# Designing a minibinder for a YdeI/OmpD-associated protein

The binder covers a mixed surface of helices, strands and loops, where many lysines and arginines lie alongside exposed hydrophobic side chains. This surface belongs to a bacteriocin-protection protein of the YdeI/OmpD-associated family.

Target sequence: MAVDRPTIYFASQQDWEAWLEDNHEDSPGVWIKMAKKAAGIPSINHKEALEEALCFGWIDGQAKSLDEQYTLRMFTPRRARSTWSKINVGHIERLTNEGRVRPAGQREVDAAKADGRWDAAYSSQATIEVPEDFAQALKAKPEALTFFDSLTKTARWPFLFRLATIKKPETRTRRITQYVELLGEGKTLH

Starting binder, 65 residues with three helices: SEEEDEVGMEMMGRYIENDDYQGAVDYLKFHIGMTDDEEMLKFLKMMLRVVKEAKKEFEEEEAEQ

A model of the two together, with the target as the first chain:
């Protein structure tokens, strides 16, 4: 049976919080209609919506554009085995220190701690790591390593992301060689 | 900001761990629509370009099997 989720506009974080107080136990989720900043319309933003959602044991999901003035972002109750990201662990720690986490939110945190999901999230990396084979290839060409080490995290990211998506070993080896050559020439991917 | 950049990169890593390239695209399109920071827009658009390339490669490999 398809889940029916209403689309609701909230002008403020307070309006969303009030809705959650009344509905967080009985609703299967909502699409929040958020005004784009350029529209100049009073609107809850994603950060505000996520913070309150986490406090009530809810989480954000898929986002999509509605039109030139609005986007939609889905918010739902956390599922029993939903993954916790390191970022959301950090949000909850801050929200707990601020005294904002509600009983429903605390129950989701306690469940994640009890079954190991909290520790797994807490130990995860915030960014894609440099894989060992790429690291070894960089060490073999000092000019490339020096240039790569000079890059910001955002400039390194395209190399790391593209390598992380390769399934075939021969493609991976060829791409690592190509990237090391590019870096040795002082070039970035984009 | 540095924190916003790192959040985006972490989310992309999580999407590719699950082979969820459409989720990564949707995330990036959403944030492109929400930001007015020129530097963040430039970074998000670059990420979207990279993710679309990876998505195309992933889909072509699946079609070959």
């Amino acid at each position: 049976m398809a889940v029916d989720r209403p689309t609701i506009y909230f002008a403020s974080q307070q309006d969303w919080e009030a809705w959650l107080e009344d509905n967080h136990e009985d609703s299967p989720g909502v699409w929040i209609k958020m005004a784009k900043k350029a529209a100049g319309i009073p609107s809850i933003n994603h950060k505000e919506a996520l913070e309150e959602a986490l406090c009530f044991g809810w989480i954000d999901g898929q986002a999509k554009s509605l039109d030139e003035q609005y986007t939609l972002r889905m918010f739902t109750p956390r599922r029993a085995r939903s993954t916790w990201s390191k970022i959301n662990v950090g949000h909850i720690e801050r929200l707990t220190n601020e005294g904002r986490v509600r009983p429903a939110g605390q129950r989701e945190v306690d469940a994640a701690k009890a079954d190991g999901r909290w520790d797994a999230a807490y130990s995860s990396q915030a960014t894609i790591e440099v894989p060992e084979d790429f690291a070894q290839a960089l060490k073999a060409k000092p000019e490339a390593l020096t240039f790569f080490d000079s890059l910001t995290k955002t400039a390194r990211w395209p190399f790391l992301f593209r390598l992380a998506t390769i399934k075939k070993p021969e493609t991976r080896t060829r791409r690592i060689t190509q990237y090391v050559e590019l870096l040795g020439e002082g070039k970035t991917l984009h | 900001s540095e924190e916003e950049d790192e959040v985006g990169m972490e989310m992309m890593g999580r999407y590719i761990e699950n082979d969820d390239y459409q989720g990564a695209v949707d995330y990036l399109k959403f944030h492109i629509g929400m930001t007015d920071d020129e530097e963040m827009l430039k970074f998000l658009k670059m990420m979207l370009r990279v993710v679309k390339e990876a998505k195309k490669e992933f889909e072509e490999e699946e079609a070959e099997q």

All structures and changes in binding described here are computed, and none is confirmed by experiment. Each variant is built on and compared with the current lead, the best design so far. Replacements always refer to the binder.

## Around the target's F161

The A54Q variant is predicted to lose affinity for the target. Binder A54, in helix 3, rests against target T165, whereas the glutamine variant cannot be placed reliably. Space may be short here. The starting design remains the lead.

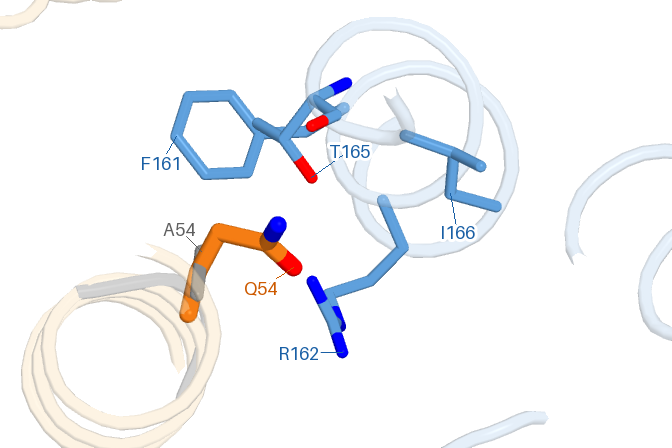
A54Q laid onto the earlier pose, with the old side chain gray, the new one orange, and target F161, R162, T165 and I166 blue. These views use one predicted model apiece and draw its polar contacts as dashes; the description keeps to bonds found in a majority of the models.

In the G13N variant, the modelled bond with the target is stronger than in the current lead. The glycine in helix 1 has no steady partner, but asparagine reaches target I128, and binder R14 gains a hydrogen bond to the backbone of target W84. The side chain probably fills unused space, and G13N is carried forward.

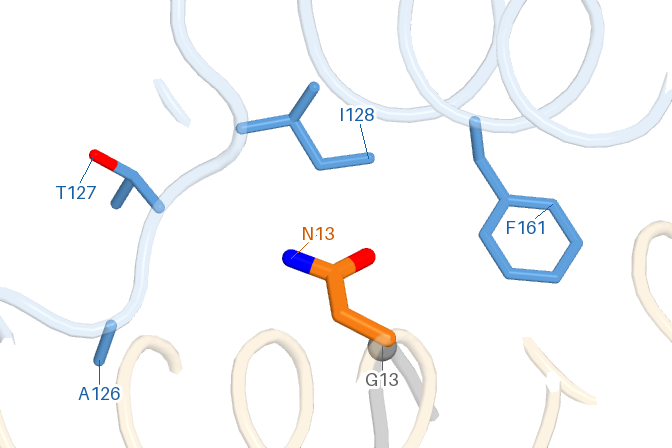
G13N beside target A126, T127, I128 and F161.

Should D19H/M47I be adopted, the target is expected to be held far more weakly. Histidine gives up the binder loop's salt bridge to target K167, while isoleucine keeps methionine's contact with target W157 and adds P158. The lost charge pair is a plausible cause, though neither replacement is tested alone. Both are dropped.

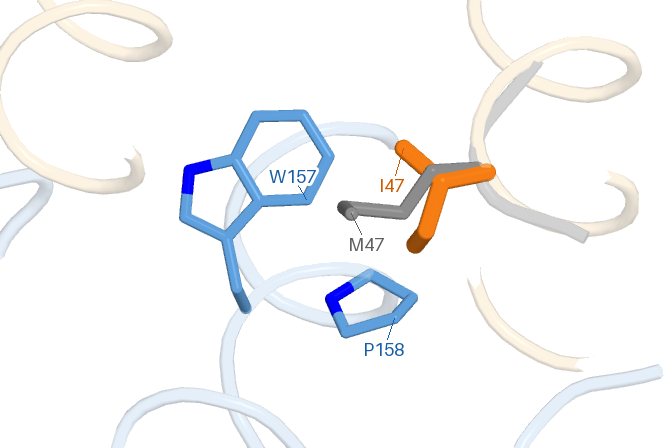
M47I near target W157 and P158, with the old binder laid onto the new pose.

The E10M variant is predicted to lose a great deal of affinity. Binder E10 lies against target S85, K86 and A126, hydrogen bonding with the backbone at K86 and A126. Methionine touches target I87, Q125 and A126 without those bonds, suggesting that a nonpolar chain suits this site poorly. Glutamate stays.

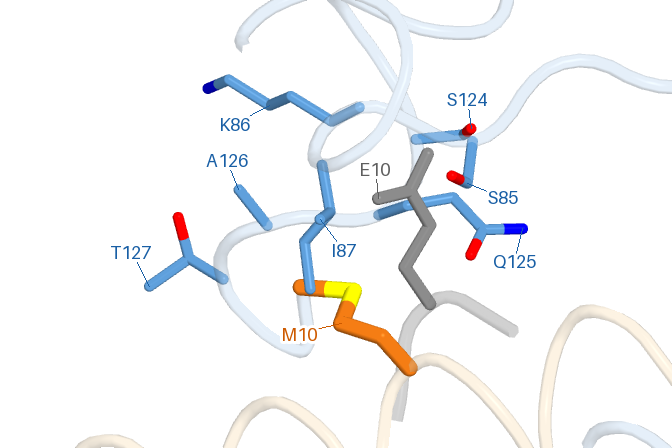
E10M among target S85, K86, I87, Q125 and A126.

In the V51M variant, computed binding is much weaker than in the current lead. Binder V51 sits against target F161, and methionine leaves no dependable model of the complex. The longer chain may crowd the aromatic ring, so valine stays.

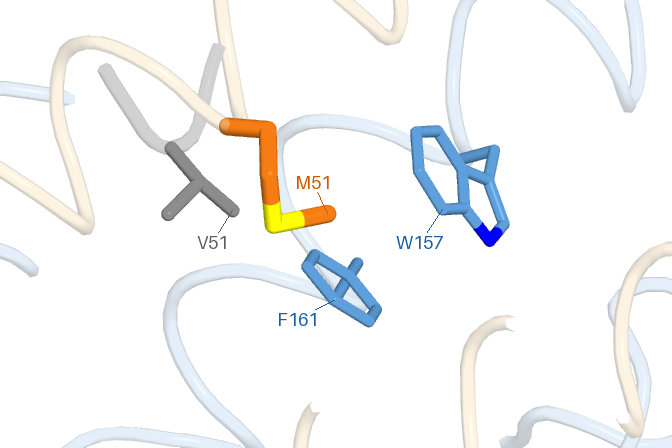
V51M beside target W157 and F161.

## Target lysines and the patches facing helices 1 and 3

Should D19E/G33D be adopted, the target is expected to be held more tightly. Glutamate preserves the salt bridge to target K167. In helix 2, where glycine had no steady contact, aspartate forms a salt bridge with target K36 and a backbone-to-backbone hydrogen bond with K37. These additions could explain the gain, although the replacements are not separated. Both enter the lead.

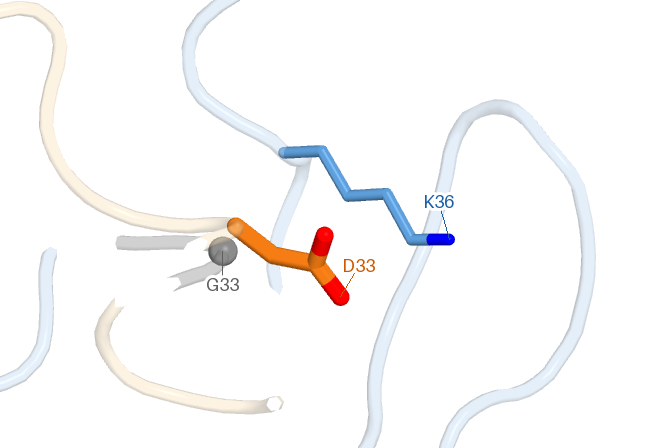
G33D beside target K36.

The V7H variant is predicted to gain affinity. Valine and histidine both lean on target I87, while elsewhere binder E6, D26 and F30 pick up target A126, A63 and L72, respectively. Some helix 1 contacts with target S85 and I87 disappear, so the binder may be settling a little differently. V7H is kept.

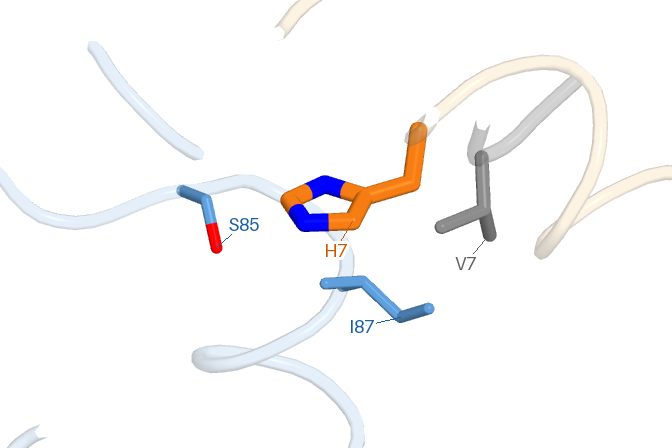
V7H beside target S85 and I87.

In the E10N variant, modelled binding is about as strong as in the current lead. Asparagine retains glutamate's contact with target A126 and hydrogen bonds to its backbone. A negative charge therefore seems dispensable here, but the lead is unchanged.

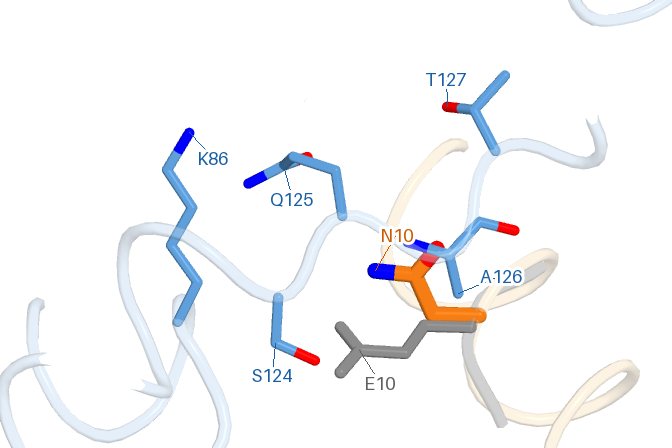
E10N near target K86, Q125 and A126.

Should F43V be adopted, the target is expected to be held about equally tightly. Either side chain reaches target T154 from helix 3, so the ring appears unnecessary, even though binder D5 and N13 lose some packing. The lead keeps phenylalanine.

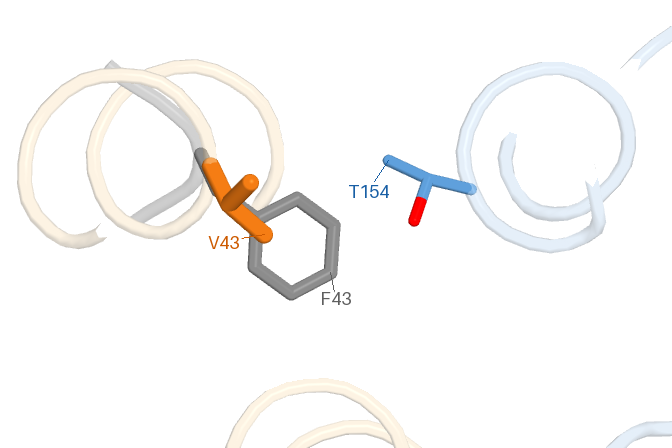
F43V beside target T154.

The E10R variant is predicted to suffer a large loss of affinity and is set aside. Arginine still touches target A126, but binder helix 2 loses contacts with target A63, L72 and R73. A long, positive side chain may shift the whole binder on this basic surface.

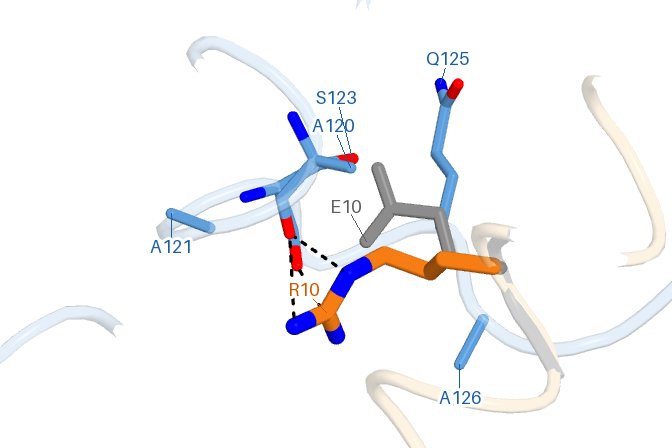
E10R near target S123, Q125 and A126, with the old binder laid onto the new pose.

## The target strands beneath helix 2

In the F30I variant, the computed bond with the target is far weaker than in the current lead. Binder F30 nestles among target M34, H46, A63, T71, L72 and R73, whereas isoleucine reaches only A63, K64 and T71. A short, branched chain apparently cannot cover what the flat ring does, and it is not kept.

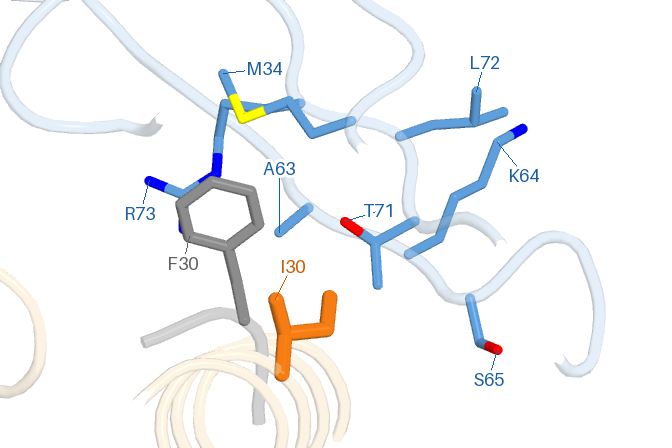
F30I among target M34, A63, K64, T71, L72 and R73.

Should E3N/M9H/F30L/D33G be adopted, the target is expected to be held much more weakly. In the lead, binder E3 touches target I87, binder M9 meets target T127 and W157, binder F30 covers the strands, and binder D33 pairs with target K36. The variant has no trustworthy placement, and no single replacement can be blamed. All are discarded.

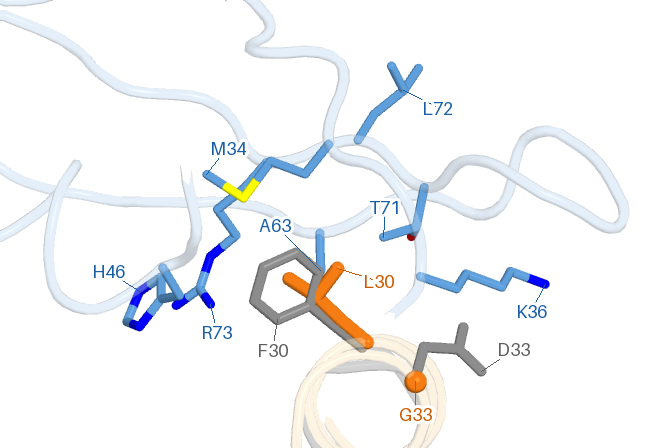
F30L and D33G laid onto the earlier pose, near target M34, K36, H46, A63 and R73.

The F30M variant is predicted to lose much of the lead's affinity. Of the ring's partners, methionine retains only target A63, and binder N13 loses its hydrogen bond to target A126 and its contact with I128. Hydrophobicity alone seems insufficient at position 30, where phenylalanine remains.

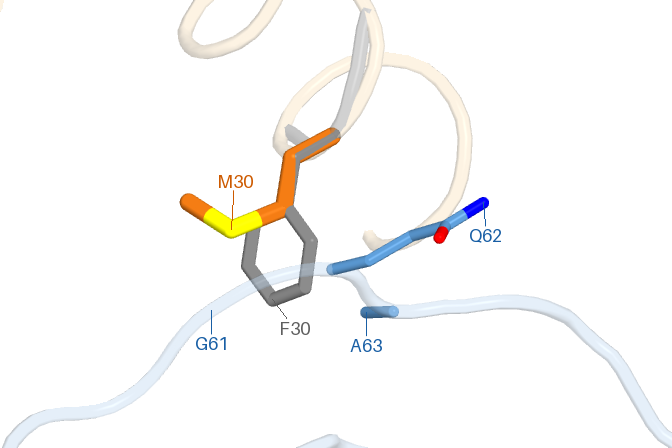
F30M near target G61, Q62 and A63, with the old binder laid onto the new pose.

## The basic edge around the target's K167

In the E19D/Y27L variant, modelled binding is weaker than in the current lead. Either acid pairs with target K167, and both tyrosine and leucine merely graze target A63 and R73, so these contacts do not explain the decline. Indirect losses may matter, including the hydrogen bond from binder H31 to target R73. The pair is dropped.

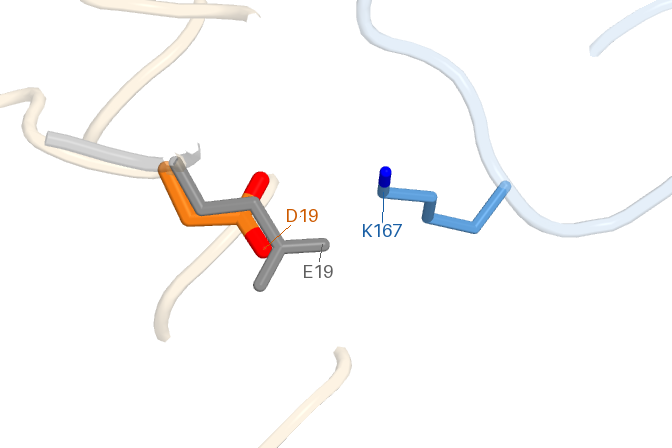
E19D beside target K167.

Should E10N/I16A/E17K/E19D be adopted, the target is expected to be held more tightly. Binder N10 still touches target A126, and binder D19 still pairs with target K167. Alanine keeps isoleucine's contact with target F161 but gives up T165, while binder position 17 has no steady partner before or after. Binder N13 gains a hydrogen bond to target W157, perhaps because the smaller alanine lets helix 1 resettle. E10N alone made little difference, and the credit belongs to the combination, which becomes the lead.

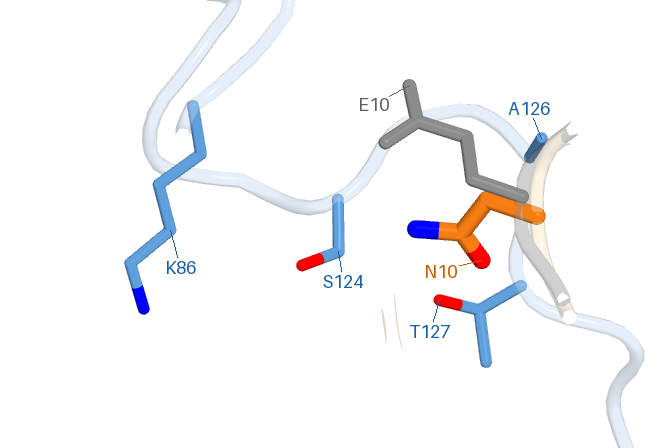
E10N near target K86, S124, A126 and T127.

The E57M variant is predicted to lose affinity sharply. Binder E57, in helix 3, forms salt bridges with target R162 and R175, while methionine only rests against target I166. That packing seems a poor exchange for charge pairing, and glutamate stays.

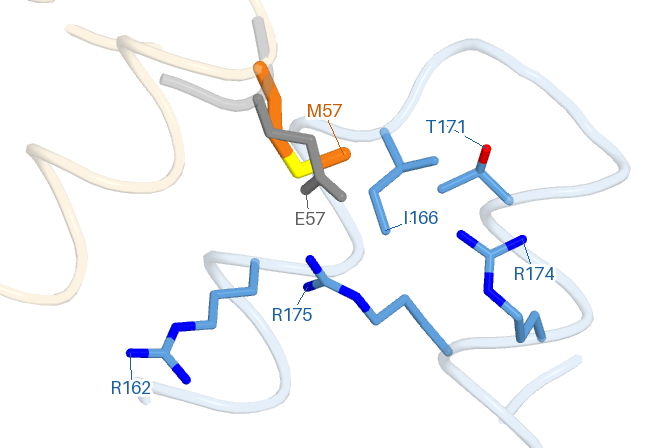
E57M among target R162, I166 and R175.

In the E61K variant, computed binding is far weaker than in the current lead. Glutamate lies against target K168, but lysine only brushes K167 and K168. Repulsion between positive charges is the likely reason, and the replacement is not kept.

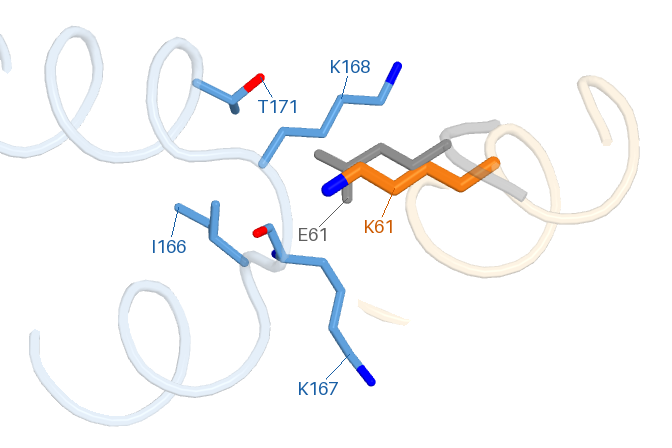
E61K near target I166, K167, K168 and T171.

## The interface as a whole

The best design is the lead produced by E10N/I16A/E17K/E19D. It differs from the start by V7H/E10N/G13N/I16A/E17K/G33D, with position 19 back at aspartate. Its predicted binding is far better than that of the starting design, and its interface is modelled with confidence.

Final binder: SEEEDEHGMNMMNRYAKNDDYQGAVDYLKFHIDMTDDEEMLKFLKMMLRVVKEAKKEFEEEEAEQ

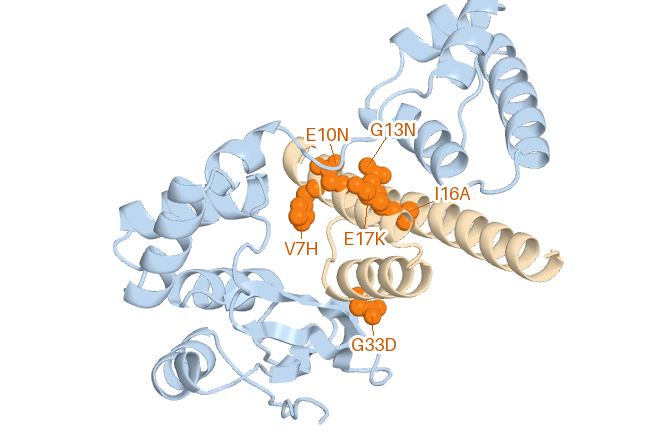
The final complex, with the target pale blue, the binder pale orange and side chains that differ from the start as orange spheres.

The predictions favor a binder that covers two hydrophobic patches. Phenylalanine at binder position 30 spans the target's strands, while binder M9, M12, M46, M47, V50 and V51 gather around target W157 and F161. Compact side chains appear to suit binder positions 51 and 54, whereas position 43 accepts either phenylalanine or valine.

Around these patches, the predictions favor acids at binder positions 57 and 61, facing target R162, R175 and K168. Acids at 19 and 33 pair with target K167 and K36, though their support comes only from combined replacements. Helix 1 fares best with histidine at 7, asparagine at 13, and glutamate or asparagine at 10.

The changes to avoid, according to the predictions, are an aliphatic chain in place of the ring at 30, longer chains at 51 or 54, methionine or arginine at 10, and the loss or reversal of negative charge opposite the target's basic edge.